The target is a glutaredoxin domain-containing protein from Glutamicibacter: MNVTVFTTTSCQKCRITKRKLDDAKIPYATIDASTKENEPLAAAIRARAEELNTPAEMPYVTVYDEHNVLIADWFSFRPDLINEHILEAN

The starting antibody Fv, with its heavy (H:) and light (L:) chains each numbered sequentially, is: VH: QVQLQESGPGLVKPSQTLSLTCTVSGGSISSSDYYWSWIRQPPGKGLEWIGVIYDGGYTYYSPSLKSRVSISWDTSKNQFSLKLSSVTPADTAVYYCARSDTSRPPFALDYWGQGTMVTVSS VL: QSALTQPPSVSGTPGQSVTISCAGANNDIGVINGVSWYQQLPGTAPKLMIYKSNTRPSGIPDRFSGSKSGNTASLTISGLQAEDEADYYCASLTFSIPVVFGTGTKLTVL

Backbone model:
Amino acid sequence: MNVTVFTTTSCQKCRITKRKLDDAKIPYATIDASTKENEPLAAAIRARAEELNTPAEMPYVTVYDEHNVLIADWFSFRPDLINEHILEAN
Amino acid sequence: QVQLQESGPGLVKPSQTLSLTCTVSGGSISSSDYYWSWIRQPPGKGLEWIGVIYDGGYTYYSPSLKSRVSISWDTSKNQFSLKLSSVTPADTAVYYCARSDTSRPPFALDYWGQGTMVTVSS
Amino acid sequence: QSALTQPPSVSGTPGQSVTISCAGANNDIGVINGVSWYQQLPGTAPKLMIYKSNTRPSGIPDRFSGSKSGNTASLTISGLQAEDEADYYCASLTFSIPVVFGTGTKLTVL
Repeated sequence: MNVTVFTTTSCQKCRITKRKLDDAKIPYATIDASTKENEPLAAAIRARAEELNTPAEMPYVTVYDEHNVLIADWFSFRPDLINEHILEAN
Repeated sequence: QVQLQESGPGLVKPSQTLSLTCTVSGGSISSSDYYWSWIRQPPGKGLEWIGVIYDGGYTYYSPSLKSRVSISWDTSKNQFSLKLSSVTPADTAVYYCARSDTSRPPFALDYWGQGTMVTVSS
Repeated sequence: QSALTQPPSVSGTPGQSVTISCAGANNDIGVINGVSWYQQLPGTAPKLMIYKSNTRPSGIPDRFSGSKSGNTASLTISGLQAEDEADYYCASLTFSIPVVFGTGTKLTVL
């Protein structure tokens, strides 16, 4: 299981999301989508929010399995989705 | 009207560095509105994206090529360039430069050069 | 890198409709940015026909249309014309590669 948290500057919901994963001892990658080096990723994240018809409110979280199949993705702090797709899936 | 044109040697020997330049006319490459990409197509095969350069001279490369690729620009000449090091015959392809609009994800490549064939052979 | 799967060839007669499919192996086709479609006439550079799965750039005829359902995107060419004979590529974004192209489809107009 491969969890990635995409963050931006001054993001309280990013901090709370990472704290919930840390408390559960879930390994995850963090990518700062606000940097110039990551602008292509930031553009992709905004396009995903548009496709889902939802605000691009950070963090953006992706969950992939060991075969690189997307299990779930969402925006903002979603403890319900963390529980369902990350914590209870184990 | 934006136009892109690739230039560089058509023949490169194995282990050397492939070096190409894209000259842009009808618009500024330093504009924050656009991404500037390199793409290649081996003979009889499909398209492969190589990398991009954008506002501030920042770059992003395909992971499979990242260790051998460098993209740079010269904004005074309105040109951006590709260097691919340690080439083998597998790097033989038509090389294209292309533009995409930062407001139209997913990096829709709306203007392309005509392409230039590069052969890697002894 | 995982290419998107397209049929190697499709054919049709003038006036008919043809559909070219594009499928992702990992259930992530168009997840991030939708799907784009490119036409490549023989000996020429690709031309953007569709982006965001179903949007035509200015100057593209409305007989070219795109759609996406689940893990499959489709390009439909209605009112087929001889000049539509070309190779067609889909493309999608992944988080590691800003453009992943499909395997390509040769369209023959009979």

Every structure and binding effect described here is a computed prediction rather than a measurement.

Step 1 tries H:G56S in CDR-H2, where the glycine has no lasting contact with the target. For this binder, the replacement is predicted to hinder binding. The variant cannot be placed reliably, so contacts offer no explanation, though the loop may need glycine's backbone freedom. The starting design remains the template, the best design so far, on which each step builds.

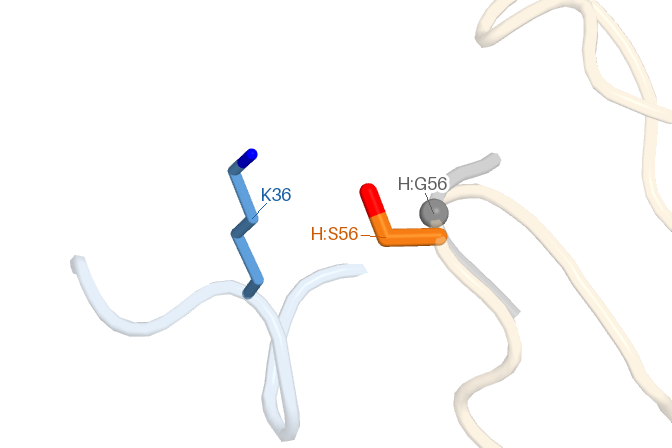
H:G56S is shown near target Lys36, with the old residue in gray, the new one in orange and the target in blue. These views use one predicted model apiece and draw its polar contacts as dashes; the description keeps to bonds found in a majority of the models.

Step 2 is H:Y54V+L:L93M. H:Tyr54 in CDR-H2 hydrogen-bonds to the backbone of target Lys36 and Glu37 and rests against Glu39 and Pro40, while L:Leu93 in CDR-L3 meets target Ala44. Relative to the template, the pair seems in the model to strongly disfavor complex formation. No dependable bound structure emerges. Valine lacks tyrosine's reach and hydroxyl, a plausible cost, but the methionine may also contribute.

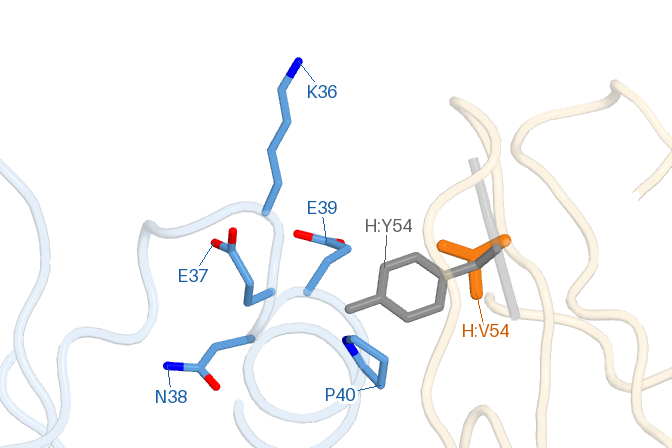
H:Y54V is shown beside target residues Lys36 through Pro40.

Step 3 combines H:Y35S+H:Y58Q+L:F95L. H:Tyr35 in CDR-H1 hydrogen-bonds to target Glu39, H:Tyr58 in CDR-H2 lies along target Lys36 and Glu37, and L:Phe95 in CDR-L3 sits among target Phe6, Leu41, Ile45 and Tyr60. Should the binder carry all three, its predicted affinity will fall sharply. Its placement becomes uncertain. Removing three aromatic rings probably sacrifices too much close-fitting surface, although no single replacement can be blamed.

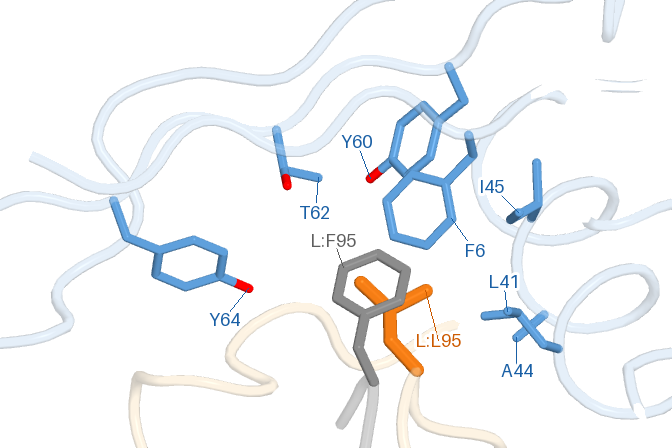
L:F95L is shown among target Phe6, Leu41, Ile45 and Tyr60.

Step 4, H:Y54L+H:Y58P, replaces both tyrosines that meet the target loop at Lys36 and Glu37. The computed binding verdict is much worse, with no trustworthy geometry to inspect. Leucine cannot make side-chain hydrogen bonds, and proline may distort CDR-H2.

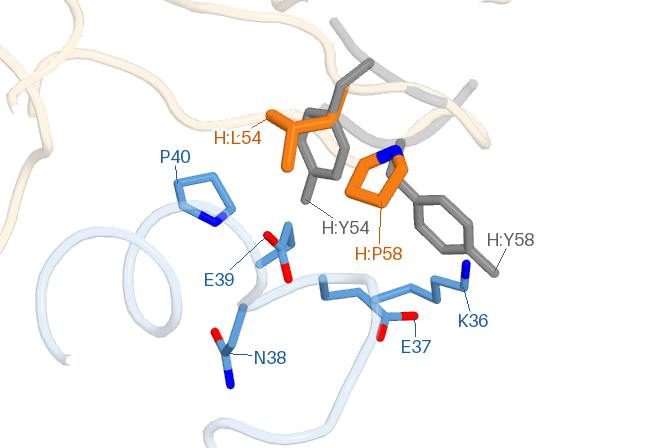
H:Y54L+H:Y58P is overlaid on the template's pose beside target Lys36 through Pro40.

Step 5 makes H:F107R in CDR-H3, where the phenylalanine touches target Pro40. Think of it as a large predicted downgrade to binding. The new contacts are unresolved, but a long, charged side chain is probably hard to accommodate beside this nonpolar stretch of target helix.

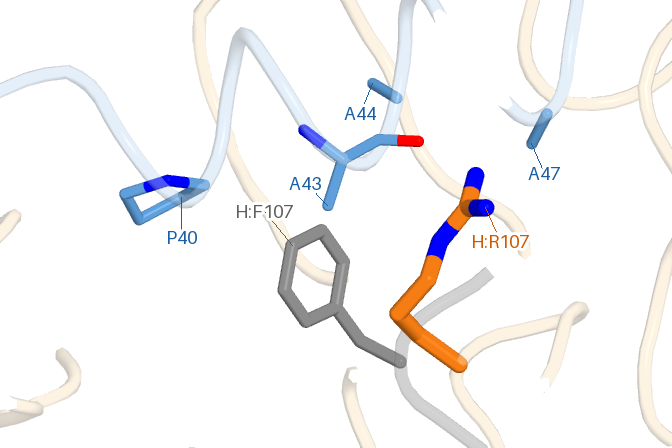
H:F107R is overlaid on the template's pose near target Pro40, Ala43, Ala44 and Ala47.

Step 6 is H:Y54L+L:V31R. H:Tyr54 holds the target loop, while L:Val31 in CDR-L1 touches target Arg48 and Leu70 and hydrogen-bonds to that arginine through its backbone. What the pair does, basically, is greatly reduce predicted binding. The complex is too uncertain to read. Losing the tyrosine's hydrogen bonds is again a likely cost, and the new arginine's effect cannot be separated from it.

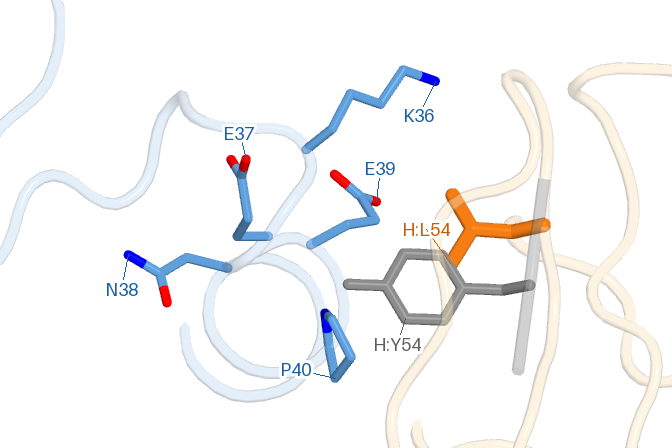
H:Y54L is shown beside target Lys36 through Pro40.

Step 7 tests H:Y60D, at a CDR-H2 tyrosine that leans on target Pro40. For this binder, it is expected to hinder binding severely. No convincing arrangement is found. Aspartate gives up the ring against proline and may be repelled by target Glu37 and Glu39.

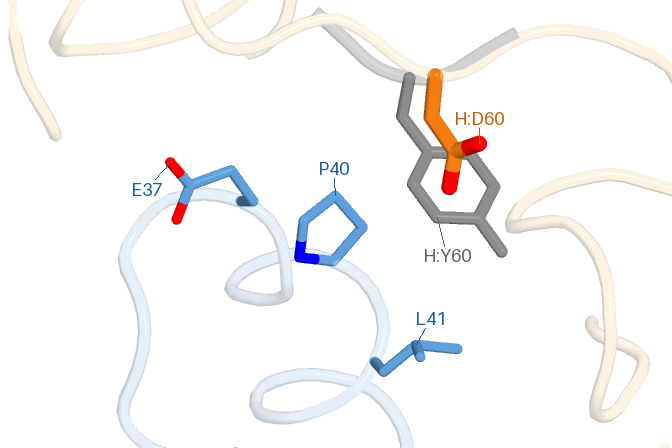
H:Y60D is overlaid on the template's pose near target Glu37, Pro40 and Leu41.

Step 8 changes CDR-L1 with L:V31R+L:N33L+L:G34L. L:Val31 meets target Arg48 and Leu70, L:Asn33 touches target Ala47, and L:Gly34 grazes target Glu51. Relative to the template, the trio is predicted to favor complex formation, and it becomes the new template. L:Leu33 now lies against target Ala44 and Arg48, and L:Leu34 covers target Ala47. L:Arg31 keeps the contact with target Leu70 but brings its positive charge near target Arg48. Better nonpolar coverage of the helix may outweigh that repulsion, though the credit belongs to the set.

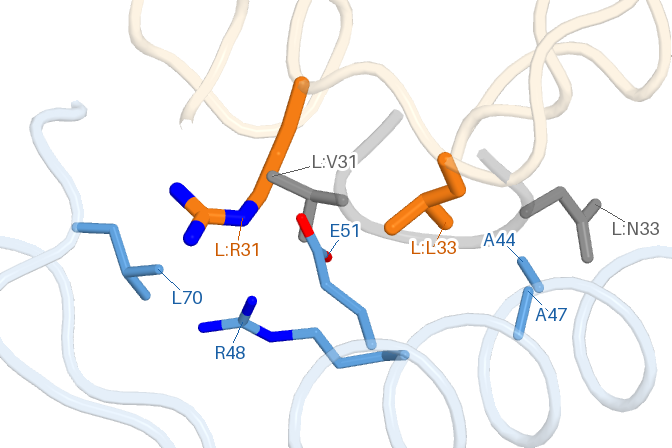
L:V31R+L:N33L is shown near target Ala44, Ala47, Arg48, Glu51 and Leu70, with the earlier binder overlaid on the new pose.

Step 9 is H:Y60I+H:P106W+L:I32R. H:Tyr60 touches target Pro40, H:Pro106 in CDR-H3 touches target Ala43, and L:Ile32 in CDR-L1 now only brushes target Glu51. Should the binder carry these, its computed affinity will drop steeply. Without a credible bound structure the cause stays open: the lost tyrosine ring, tryptophan's bulk and the added charge are all candidates.

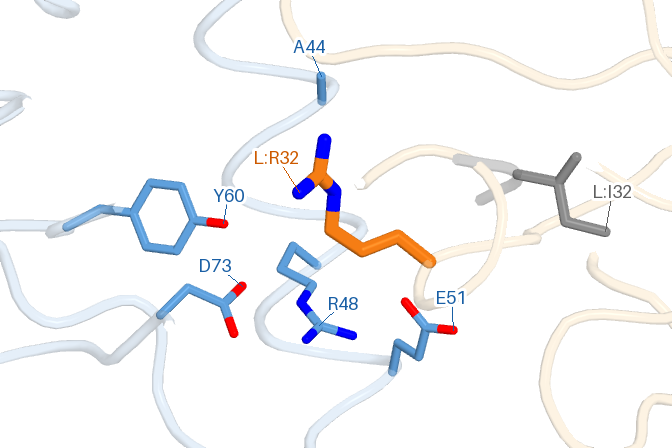
L:I32R is overlaid on the template's pose near target Ala44, Arg48, Glu51, Tyr60 and Asp73.

Step 10 tries H:Y54H alone. In this template, the tyrosine hydrogen-bonds to the backbone of target Lys36 and lies against Glu39 and Pro40. The predicted verdict is worsened binding. Histidine only skims target Glu39, while H:Tyr58 loses target Glu37 and H:Phe107 loses target Pro40. New contacts from L:Asp28 to target Tyr64 and from L:Leu93 to target Ala43 do not compensate. A polar ring apparently is not enough without tyrosine's reach.

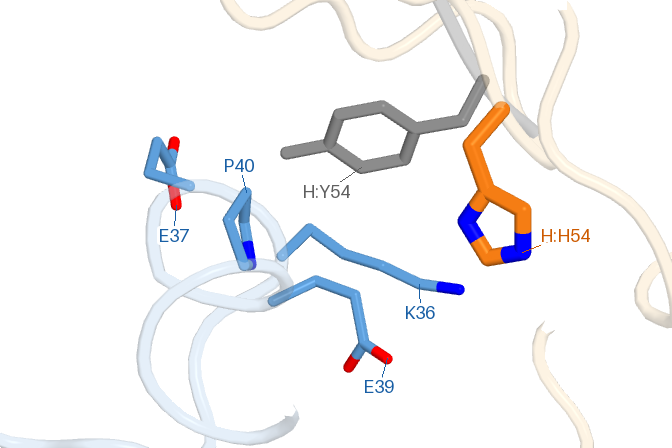
H:Y54H is shown with target Lys36, Glu37, Glu39 and Pro40.

Step 11 pairs H:Y58F+H:P105Y. H:Tyr58 lies along target Lys36 and Glu37, whereas H:Pro105 in CDR-H3 has no regular target partner. Think of the pair as a modelled upgrade to binding, and both join the template. H:Phe58 keeps the same contacts, suggesting that the hydroxyl is dispensable, and H:Tyr105 makes no lasting contact. Elsewhere, H:Tyr54 regains its bond to the backbone of target Glu37, and L:Leu93 reaches target Ala43. The benefit may therefore be indirect, and could come from either replacement.

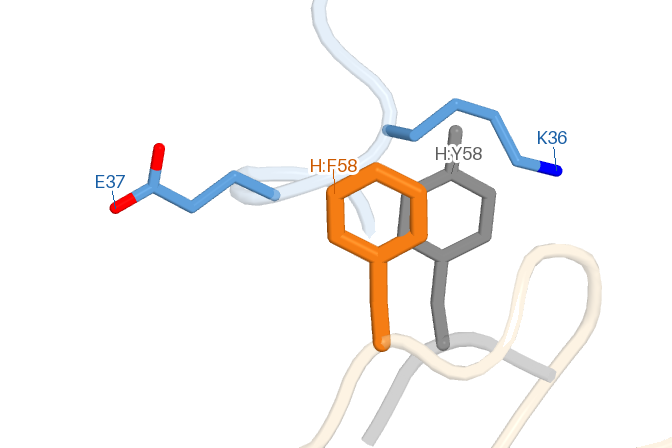
H:Y58F is shown beside target Lys36 and Glu37.

Step 12 is H:D55S+H:G56S+L:I32F. H:Asp55 in CDR-H2 forms a salt bridge with target Lys36, and the other two residues have no persistent contact. What the set does, basically, is cut predicted binding sharply. H:Ser55, H:Ser56 and L:Phe32 merely graze target Glu39, Lys36 and Glu51, respectively. The salt bridge disappears, as do the hydrogen bond from H:Tyr35 to target Glu39 and the contact of L:Leu93 with target Ala43. Trading specific polar interactions for glancing ones probably explains much of the loss.

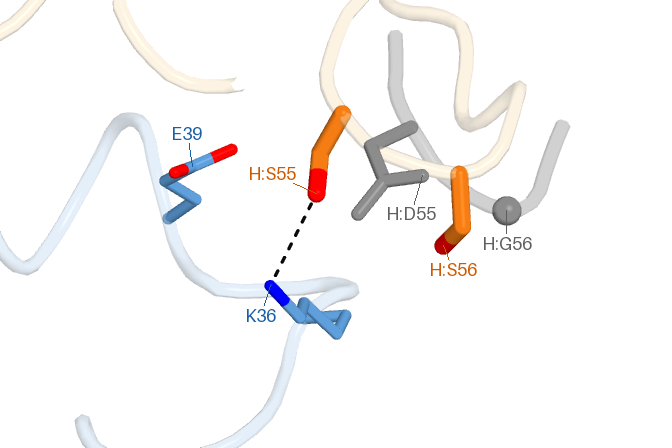
H:D55S+H:G56S is shown with target Lys36 and Glu39.

Step 13 makes H:F58P+L:K52R. H:Phe58 covers target Lys36 and Glu37, and L:Lys52 in CDR-L2 forms a salt bridge with target Glu50. For this binder, the pair is predicted to hinder binding. Arginine preserves the bridge, but proline reaches only target Lys36. H:Tyr54 also loses its bond to target Glu37, and H:Pro106 leaves target Ala43. The proline looks the likelier cause, though it is not tested alone.

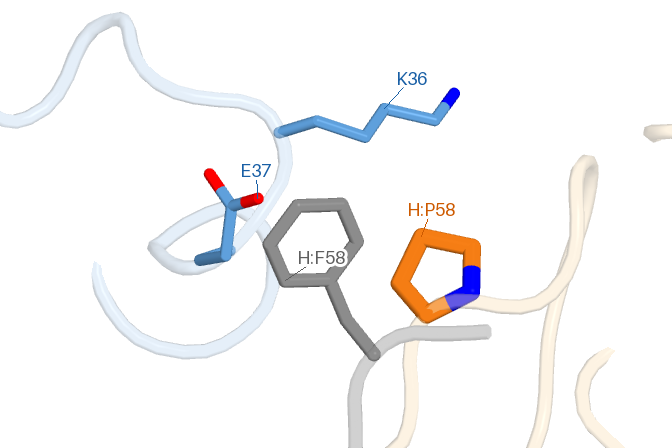
H:F58P is shown beside target Lys36 and Glu37.

Step 14 alters CDR-L3 with L:L93I+L:P98V. L:Leu93 touches target Ala43 and Ala44, and L:Pro98 touches target Pro40. Relative to the template, the pair seems to disfavor the modelled complex. Neither new residue keeps a regular contact. H:Tyr35 gains target Pro40 and H:Tyr60 gains hydrogen bonds to target Glu37 and Asn38, but H:Tyr54 loses its bond to target Lys36 and its contact with Glu39. Shape appears to matter here, since both replacements are still nonpolar.

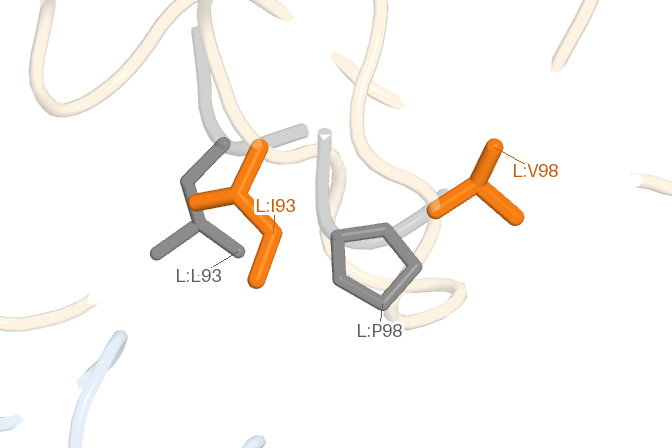
L:L93I+L:P98V is shown with the earlier binder overlaid on the new pose and no target residue close enough to draw.

Step 15 tries H:F107A, removing a ring that touches target Pro40. Should the binder carry it, its affinity is expected to rise, so it enters the template. Alanine makes no lasting contact itself, but H:Tyr105 now settles against target Ala43 and Arg46, and H:Tyr35 against target Glu39. A small residue probably lets its neighbors approach the helix, which also fits the poor result with bulky arginine in step 5.

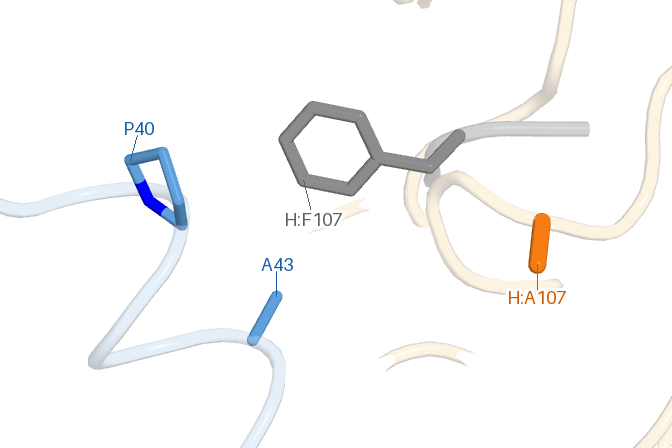
H:F107A is shown near target Pro40 and Ala43.

Step 16 applies H:G56S to the current template, where the glycine still has no regular target partner. The computed verdict is much worse binding. Serine finds no partner either, yet H:Tyr35 loses its hold on target Glu39 and H:Tyr54 its bond to target Lys36. New contacts from H:Tyr60 to target Lys36 and Glu39, and from L:Asp28 to target Tyr64, fall short. Together with step 1, this suggests that glycine supports a loop shape that positions other residues.

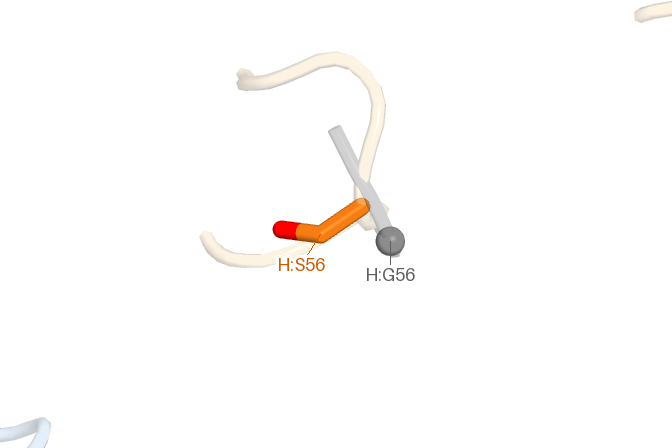
H:G56S is shown with the earlier binder overlaid on the new pose and no target residue within drawing range.

Step 17 makes L:V35P in CDR-L1, at a valine with no persistent target contact. Think of it as a predicted upgrade to binding, and it is kept. Proline also stays off the target, but L:Asn26 now touches target Val69 and hydrogen-bonds to the backbone of Leu70. Meanwhile, L:Asp28 moves off target Tyr64 and L:Leu93 off target Ala47. Proline's restricted backbone may hold CDR-L1 in a shape that favors the new bonds.

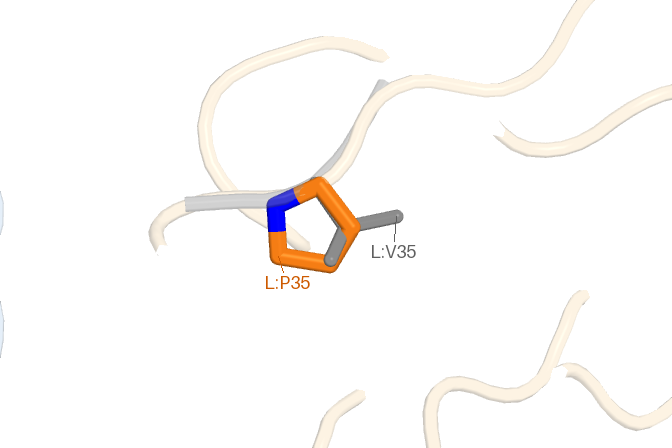
L:V35P is shown with no target residue near enough to draw.

The best design overall carries H:Y58F+H:P105Y+H:F107A+L:V31R+L:N33L+L:G34L+L:V35P. It is predicted to bind far better than the starting design, through a confidently modelled interface. Its sequence is: VH: QVQLQESGPGLVKPSQTLSLTCTVSGGSISSSDYYWSWIRQPPGKGLEWIGVIYDGGFTYYSPSLKSRVSISWDTSKNQFSLKLSSVTPADTAVYYCARSDTSRYPAALDYWGQGTMVTVSS VL: QSALTQPPSVSGTPGQSVTISCAGANNDIGRILLPSWYQQLPGTAPKLMIYKSNTRPSGIPDRFSGSKSGNTASLTISGLQAEDEADYYCASLTFSIPVVFGTGTKLTVL

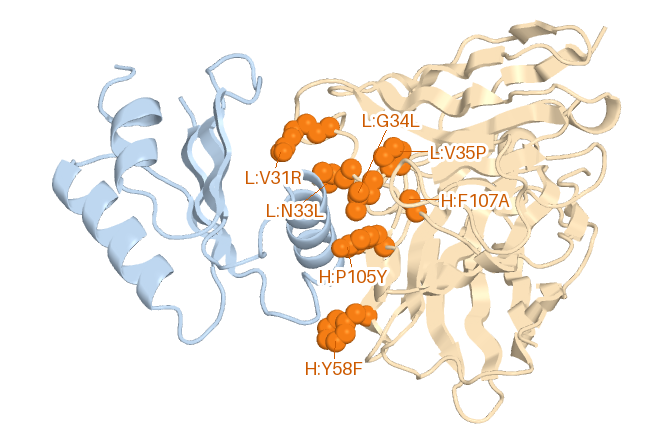
The whole final complex is shown with the target in pale blue, the binder in pale orange and the side chains that differ from the start as orange spheres.

The predictions favor a binder that covers the target helix from Glu39 to Glu51 and grips the neighboring loops. Around target Lys36 to Pro40, they favor hydrogen-bonding tyrosines at H:35 and H:54, aromatic rings at H:58 and H:60, and the negative charge of H:Asp55. Along the helix, they favor closely fitting nonpolar residues: L:Leu33, L:Leu34, L:Leu93, L:Pro98 and H:Pro106, with L:Phe95 against target Leu41, Ala44, Ile45 and Tyr60.

Polar partners complete the modelled interface. H:Tyr105 lies along the helix and hydrogen-bonds to target Glu50, while L:Lys52 and framework L:Lys68 pair with target Glu50 and Glu51. L:Arg31, despite its closeness to target Arg48, forms a salt bridge with target Asp73 and hydrogen bonds with target Tyr60 and Tyr64. L:Asn26 holds the backbone of target Leu70.

Behind these contacts, the predictions favor glycine at H:56, a small side chain at H:107 and proline at L:35. They disfavor shortening H:Tyr54 or placing charge beside target Pro40, and they go against combinations that strip away the aromatic contacts, put proline at H:58, break the salt bridge to target Lys36 or reshape the nonpolar residues of CDR-L3.